Target, listed as Mucin-1 from Actinomycetes (possibly a single domain): MNKIPTLFLRDPDDRKRVLPEANPVCQWVLDGEGTPTRKYDGTCVMLDEDGTWWARREVRPGRTRPPGYQPVMTDEVTGKTVGWEPIGQSSYARYHAEALAGLGEQPRSGTYELIGPKINGNPEGVPGHELVAHAEAERLEVPRDLGGLRAWLLAHPQYEGIVWHHPDGRRAKLKHRDFA

Starting nanobody: QVQLQESGGGLVAAGGSLRLSCAASGNIDNIYAMGWYRQAPGKERELVASIIFPILKHYADSVKGRFTISRDNAKNTVYLAMASLKPEDTAVYYCAAAKATADFEFYGLYPGYDYWGQGTQVTVSS

Numbering is sequential along each chain, with no antibody scheme. In the starting model, CDR3 lay across a hydrophobic patch around target Val72 and Trp84 and reached target Asn2, Lys39 and Arg171. CDR1 met target Met73, and CDR2 sat by target Met46. All structures and binding outcomes here were computed, and none was measured. Each variant was compared with the template, meaning the best design up to that point.

## Variant 1: Ile55Val/Gly112Tyr

In CDR2, Ile55 grazed target Asp48, while Gly112 in CDR3 had no steady contact. The predicted outcome against the starting design was a gain, making this the template. Val55 packed on target Asp48, and Tyr112 on target Asp168, Gly169 and Arg170. Covering that loop may have helped, though neither change was isolated.

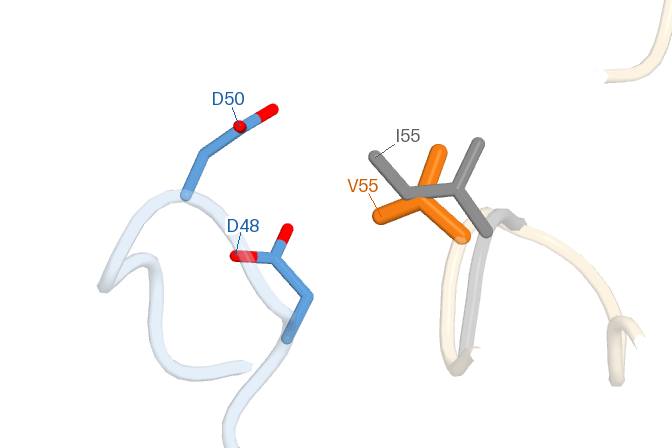
Ile55Val near target Asp48 and Asp50, with the old side chain gray, the new one orange and target residues blue. These views use one predicted model apiece and draw its polar contacts as dashes; the discussion ignores those that don't recur across predictions.

## Variant 2: Phe106Tyr

Phe106 in CDR3 packed on target Val72 and Trp84. The variant was predicted to bind less strongly and was dropped. Tyr106 only brushed target Cys44, Trp84, Thr111 and His134, suggesting that its hydroxyl suited the greasy patch poorly.

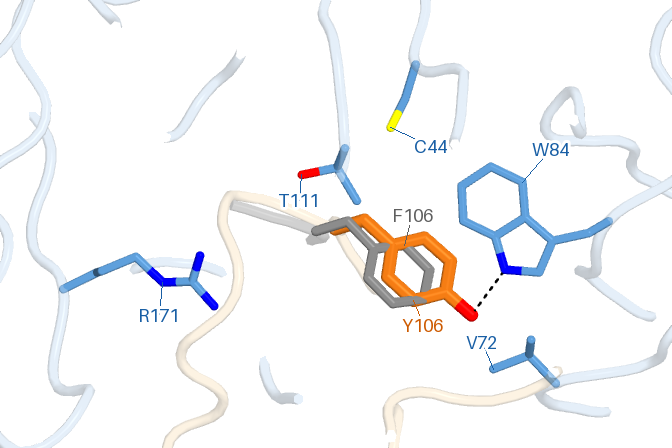
Phe106Tyr among target Cys44, Val72, Trp84 and Thr111.

## Variant 3: Asn30Arg/Pro111Leu/Tyr113Phe

Asn30 in CDR1 packed on target Met73 and hydrogen-bonded to the target's Thr74 backbone. In CDR3, Pro111 grazed target Asp168 and Gly169, and Tyr113 had no steady partner. The modelled complex seemed far more loosely bound, with no reliable pose. Losing the short amide's hydrogen bond was one possible cause.

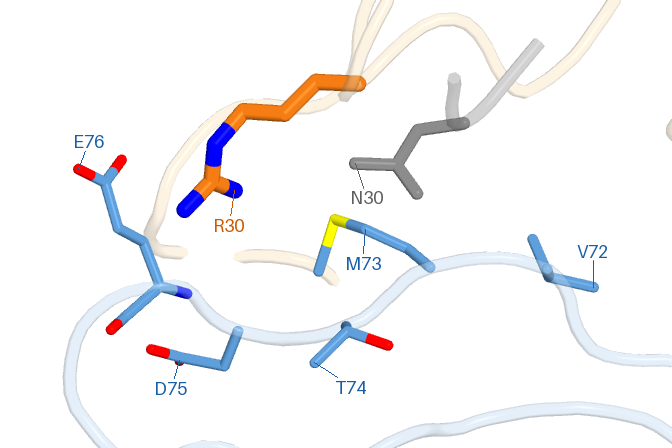
Asn30Arg beside target Met73 and Thr74.

## Variant 4: Tyr112Pro

Tyr112 lay on target Asp168, Gly169 and Arg170. With proline, the nanobody ranked above the template in predicted binding, and replaced it. Pro112 kept the latter two contacts, while binder Lys99 and Thr101 gained hydrogen bonds to target Asn2. Proline's restricted backbone may have steadied CDR3.

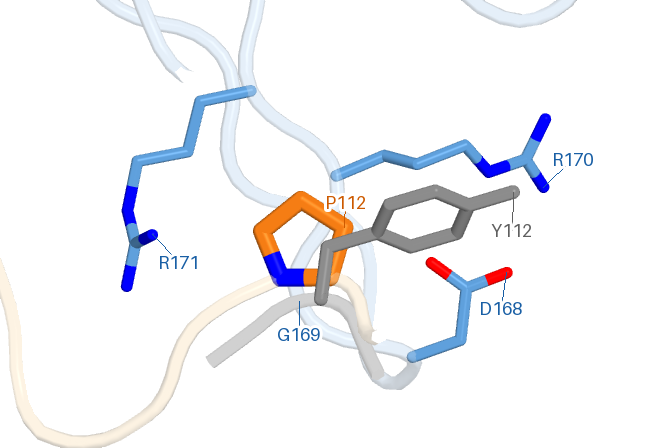
Tyr112Pro against target Asp168, Gly169 and Arg170.

## Variant 5: Tyr32Ser/Ala102Ser/Phe104Thr

Tyr32 (CDR1) and Phe104 (CDR3) both packed on target Asn2 and Val72, and Ala102 on target Asp75. The computed outcome was a large loss, and no convincing pose emerged. Swapping two rings for small polar groups plausibly removed too much packing.

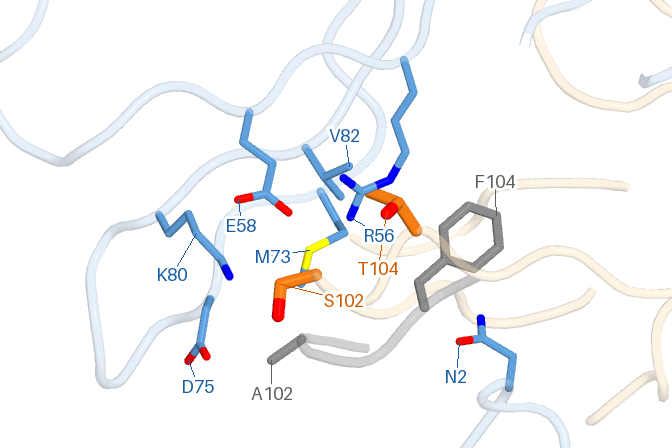
Phe104Thr and Ala102Ser laid onto the template's pose, near target Asn2, Asp75 and Val82.

## Variant 6: Leu109Phe

Leu109 in CDR3 rested on target Ala135. The variant was predicted to bind much less strongly. Phe109 met target Gly110 instead, and hydrogen bonds from binder Thr101 and Glu105 to the target's N-terminal segment disappeared. In this template, the ring apparently disturbed the rest of the loop.

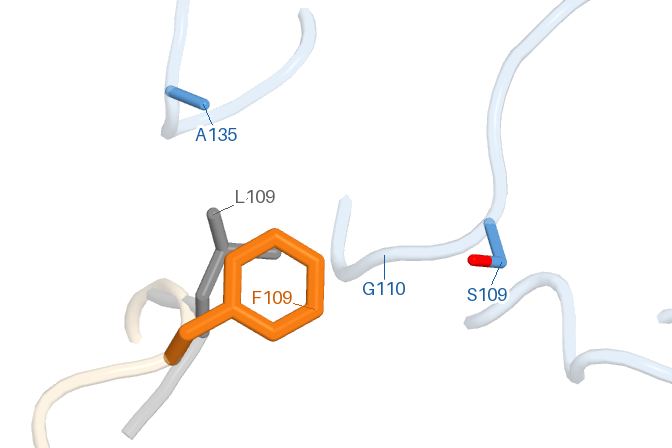
Leu109Phe near target Gly110 and Ala135.

## Variant 7: Val55Ile

Val55 packed on target Asp48. The modelled complex seemed about as tightly bound, so the template stayed. Ile55 reached target Met46, Trp54 and Trp84, and binder Lys57 formed a salt bridge with target Glu49. These favorable-looking contacts did not explain the flat result.

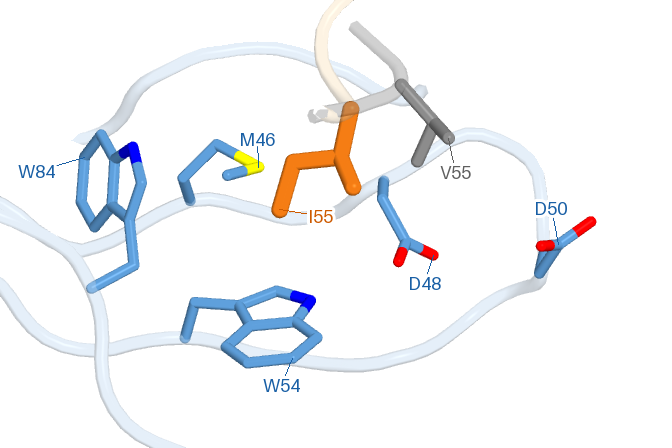
Val55Ile among target Met46, Asp48, Trp54 and Trp84.

## Variant 8: Phe106Tyr/Gly108Val

Phe106 sat against target Arg56, Val72, Val82, Gly83 and Trp84, and Gly108's backbone hydrogen-bonded to target Thr111. The variant ranked far below the template in computed binding, and could not be placed confidently. Tyr106 had already cost something alone, and a branched valine may also have strained the loop.

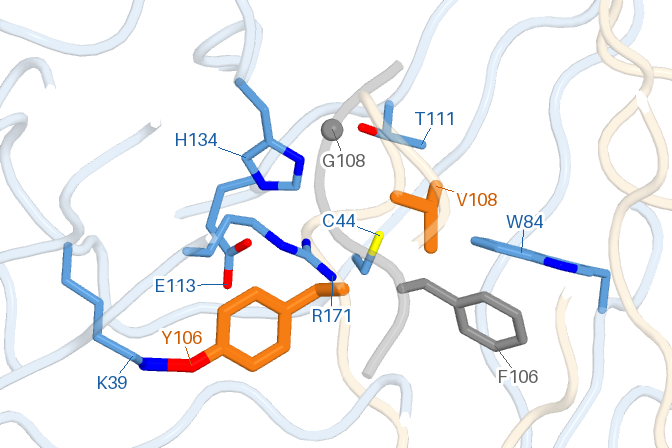
Phe106Tyr and Gly108Val near target Cys44, Trp84, Thr111 and His134.

## Variant 9: Thr101Ser/Phe104Asp/Tyr110Ile

Within CDR3, Thr101 hydrogen-bonded to target Asn2, and Phe104 packed on target Asn2 and Val72. Tyr110 covered target Gly169 and hydrogen-bonded to target Pro167 and Arg171. The predicted outcome was a large loss, without a dependable pose. A carboxylate beside hydrophobic surface was one suspect among three.

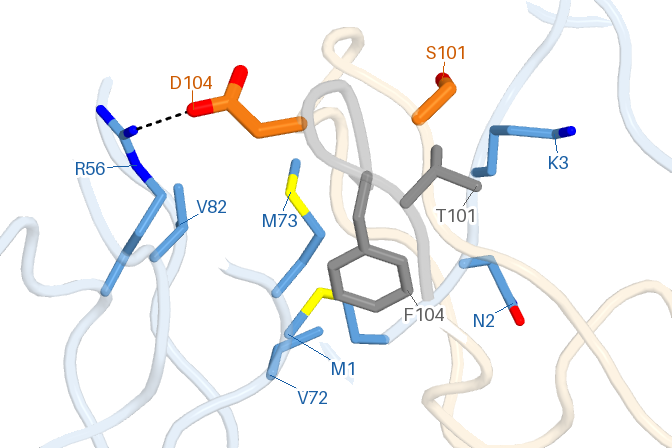
Phe104Asp and Thr101Ser near target Asn2, Val72 and Met73.

## Variant 10: Thr101Asp/Tyr110Phe

Thr101 held target Asn2 through both backbone and side chain, while Tyr110 bonded to the target's Pro167 backbone and to its Arg171. The variant was expected to bind much less strongly. Asp101 merely skimmed the target's N-terminus and Met73, and Phe110 its Gly169. A new salt bridge from binder Asp103 to target Lys3 apparently could not offset the lost hydrogen bonds.

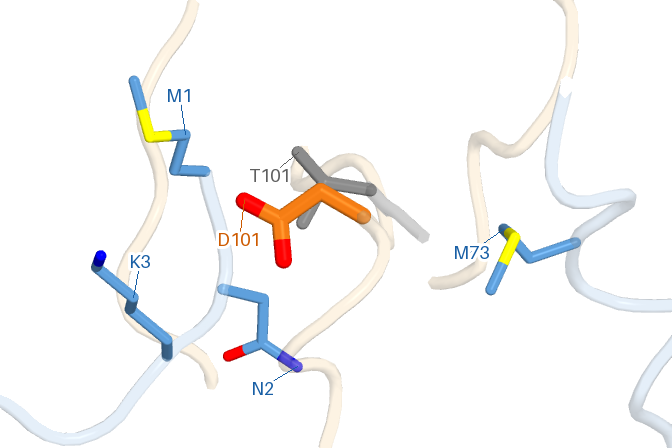
Thr101Asp beside target Met1, Asn2, Lys3 and Met73.

## Variant 11: Pro54Ile/Phe104Leu/Leu109Phe

Pro54 in CDR2 touched target Gln70, Phe104 target Asn2 and Val72, and Leu109 target Ala135. The modelled complex seemed more tightly bound, and this became the template. Ile54 took over target Val72, Leu104 kept target Asn2, and Phe109 grazed target Arg171. Binder Phe53 gained packing on target Trp84 and Thr111, plus a backbone hydrogen bond to that tryptophan. Since Phe109 alone had fared badly, its companions probably supplied the benefit or made room for it.

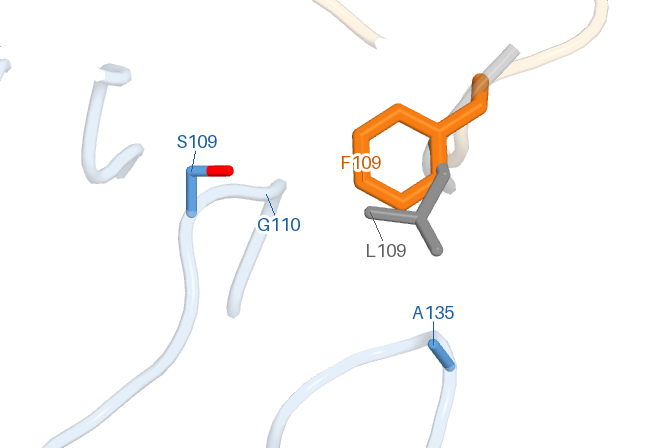
Leu109Phe near target Ser109, Gly110 and Ala135.

## Variant 12: Val55Ile/Leu104Phe

Val55 packed on target Met46 and Asp48, and Leu104 on target Asn2. The variant was predicted to rank far below the template as a binder. Ile55 met target Met46 and Trp54, and Phe104 regained target Val72, but binder Phe53 lost its hydrogen bond to target Trp84. Ile55 had been neutral earlier, so the ring crowding binder Ile54 seemed the likelier cause.

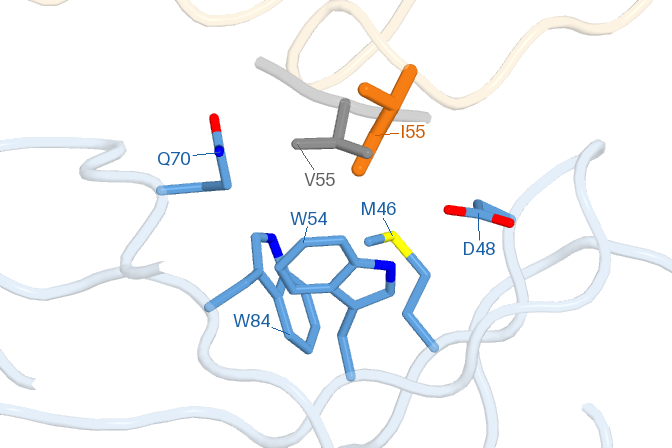
Val55Ile near target Met46, Asp48 and Trp54.

## Variant 13: Phe53Met/Asp103Gln/Phe106Thr

Phe53 engaged target Trp84 and Thr111, Asp103 touched target Lys3, and Phe106 filled the patch around target Val72, Val82 and Trp84. The computed outcome was a large loss, with no trustworthy pose. Removing both rings that lay on target Trp84 probably stripped the interface's core.

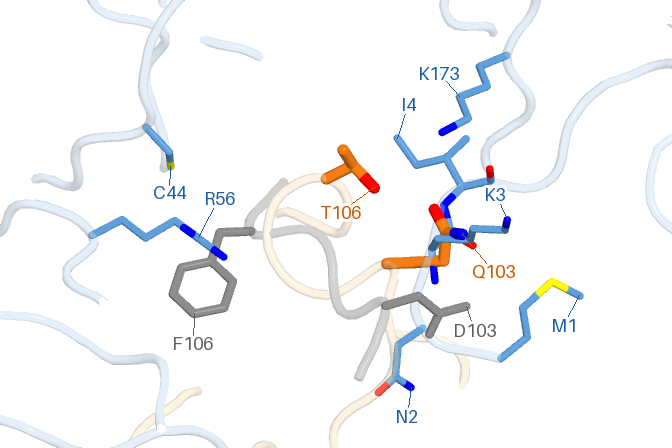
Phe106Thr and Asp103Gln laid onto the template's pose, near target Lys3, Cys44 and Arg56.

## Variant 14: Tyr107Phe/Gly108Asp

Tyr107 in CDR3 packed on target Ile4, His134, Val163 and His165, and Gly108's backbone bonded to target Thr111. The variant was expected to bind less strongly. Asp108 kept that bond, but Phe107 traded target Ile4 and Val163 for Arg171, and binder Thr101 released target Asn2. Either change could have unsettled the loop.

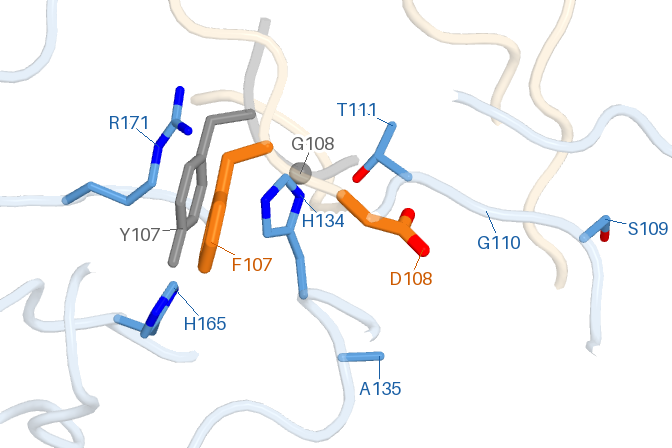
Tyr107Phe and Gly108Asp near target Thr111, His134, His165 and Arg171.

## Variant 15: Val55Ile/Ala102Pro

Val55 lay on target Met46 and Asp48, while Ala102 hardly reached target Met73 and Asp75. The modelled complex seemed more tightly bound, and both changes were carried forward. Ile55 packed on target Met46, Trp54, Gln70 and Trp84, and Pro102 on target Asp75. Fuller packing, a stiffer CDR3 or both could have been responsible.

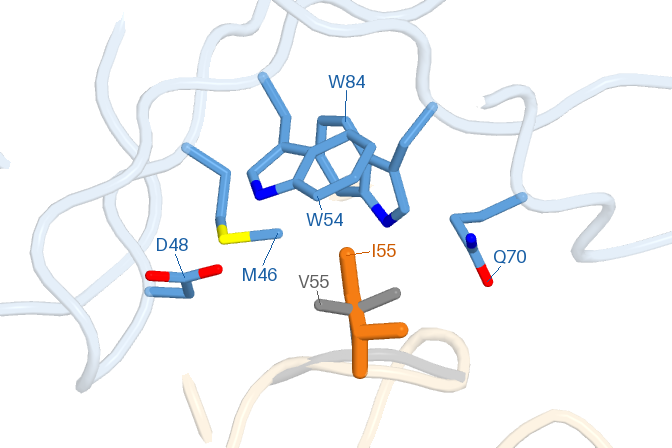
Val55Ile among target Met46, Trp54, Gln70 and Trp84.

## Variant 16: Tyr32Trp/Pro112Leu

Tyr32 packed on target Asn2, and Pro112 no longer had a steady contact. In predicted binding, the variant ranked alongside the template, which was kept. Trp32 brushed target Asn2 and Val72, and Leu112 packed on target Arg170. Weakened hydrogen bonding to the target's N-terminal segment may have cancelled any benefit.

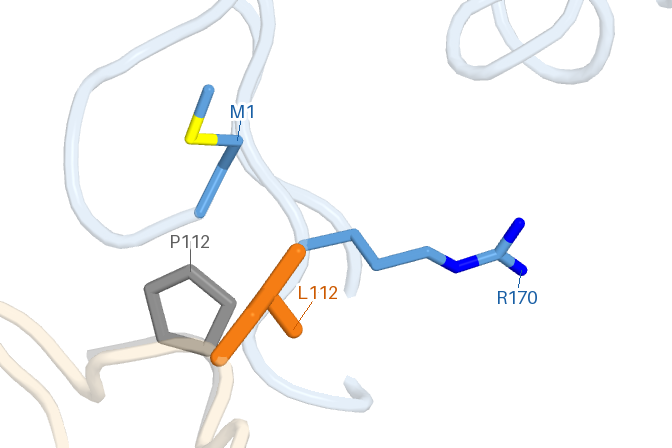
Pro112Leu with target Met1 and Arg170.

## Variant 17: Leu56Phe/Asp114Thr

Leu56 in CDR2 packed on target Met46 and Gly110, while Asp114 in CDR3 had no steady partner. The predicted outcome was a large loss. Phe56 kept both contacts and added target Ser109, and Thr114 stayed unengaged, so the contacts offered no explanation.

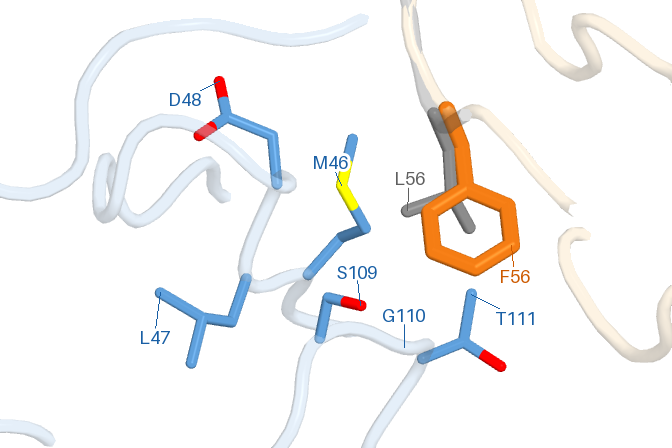
Leu56Phe near target Met46, Ser109 and Gly110.

## Variant 18: Ala100Gly/Tyr110Arg

In CDR3, Ala100 packed on target Met73, and Tyr110 on target Gly169. The variant was predicted to bind more strongly and became the template. The pose shifted, with Gly100 only skimming target Asn2 and Met73, and Arg110 hydrogen-bonding to the target's Asp168 backbone. Binder Lys99 and Thr101 released target Asn2, while binder Asp103 formed a salt bridge with target Arg171. Glycine's flexibility and arginine's reach may together have let the loop reseat.

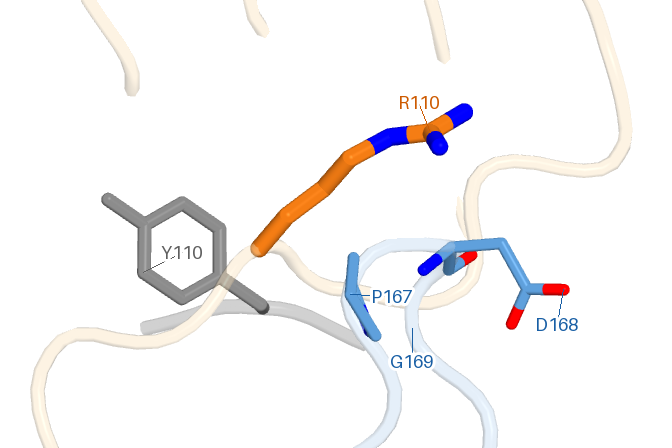
Tyr110Arg beside target Pro167, Asp168 and Gly169.

## What the predictions favor

Variant 18 was the best design overall, with a confidently modelled interface and far better predicted binding than the start.

Final nanobody: QVQLQESGGGLVAAGGSLRLSCAASGNIDNIYAMGWYRQAPGKERELVASIIFIILKHYADSVKGRFTISRDNAKNTVYLAMASLKPEDTAVYYCAAAKGTPDLEFYGFRPPYDYWGQGTQVTVSS

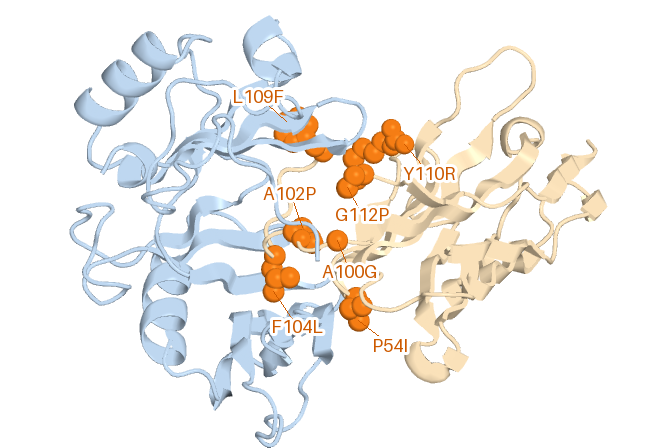
The final complex, target pale blue and binder pale orange, with side chains that differ from the start as orange spheres.

The predictions favored hydrophobic cover over target Met46, Val72 and Trp84, supplied by binder Phe53, Ile54, Ile55 and Leu56. In the final pose, binder Leu104 occupied the patch that Phe106 had filled, while Phe106 bonded to target Thr111 through its backbone. Binder Tyr107 and Phe109 both lay against target His165.

Around that core, the models favored matched polar partners. Binder Asp103 and Glu105 paired with target Arg171 and Lys39, and binder Lys57 with target Glu49. Binder Asn30 and Arg110 bonded to the target's backbone. Prolines at binder positions 102 and 112 suited CDR3.

The predictions argued against tyrosine at 106 and, less certainly because these changes came in combinations, polar residues at 104, replacing Gly108 and restoring Phe104 beside Ile54. Extra contacts did not guarantee better predicted binding, and Phe109 and Ile55 both needed judging in the context of their neighbors.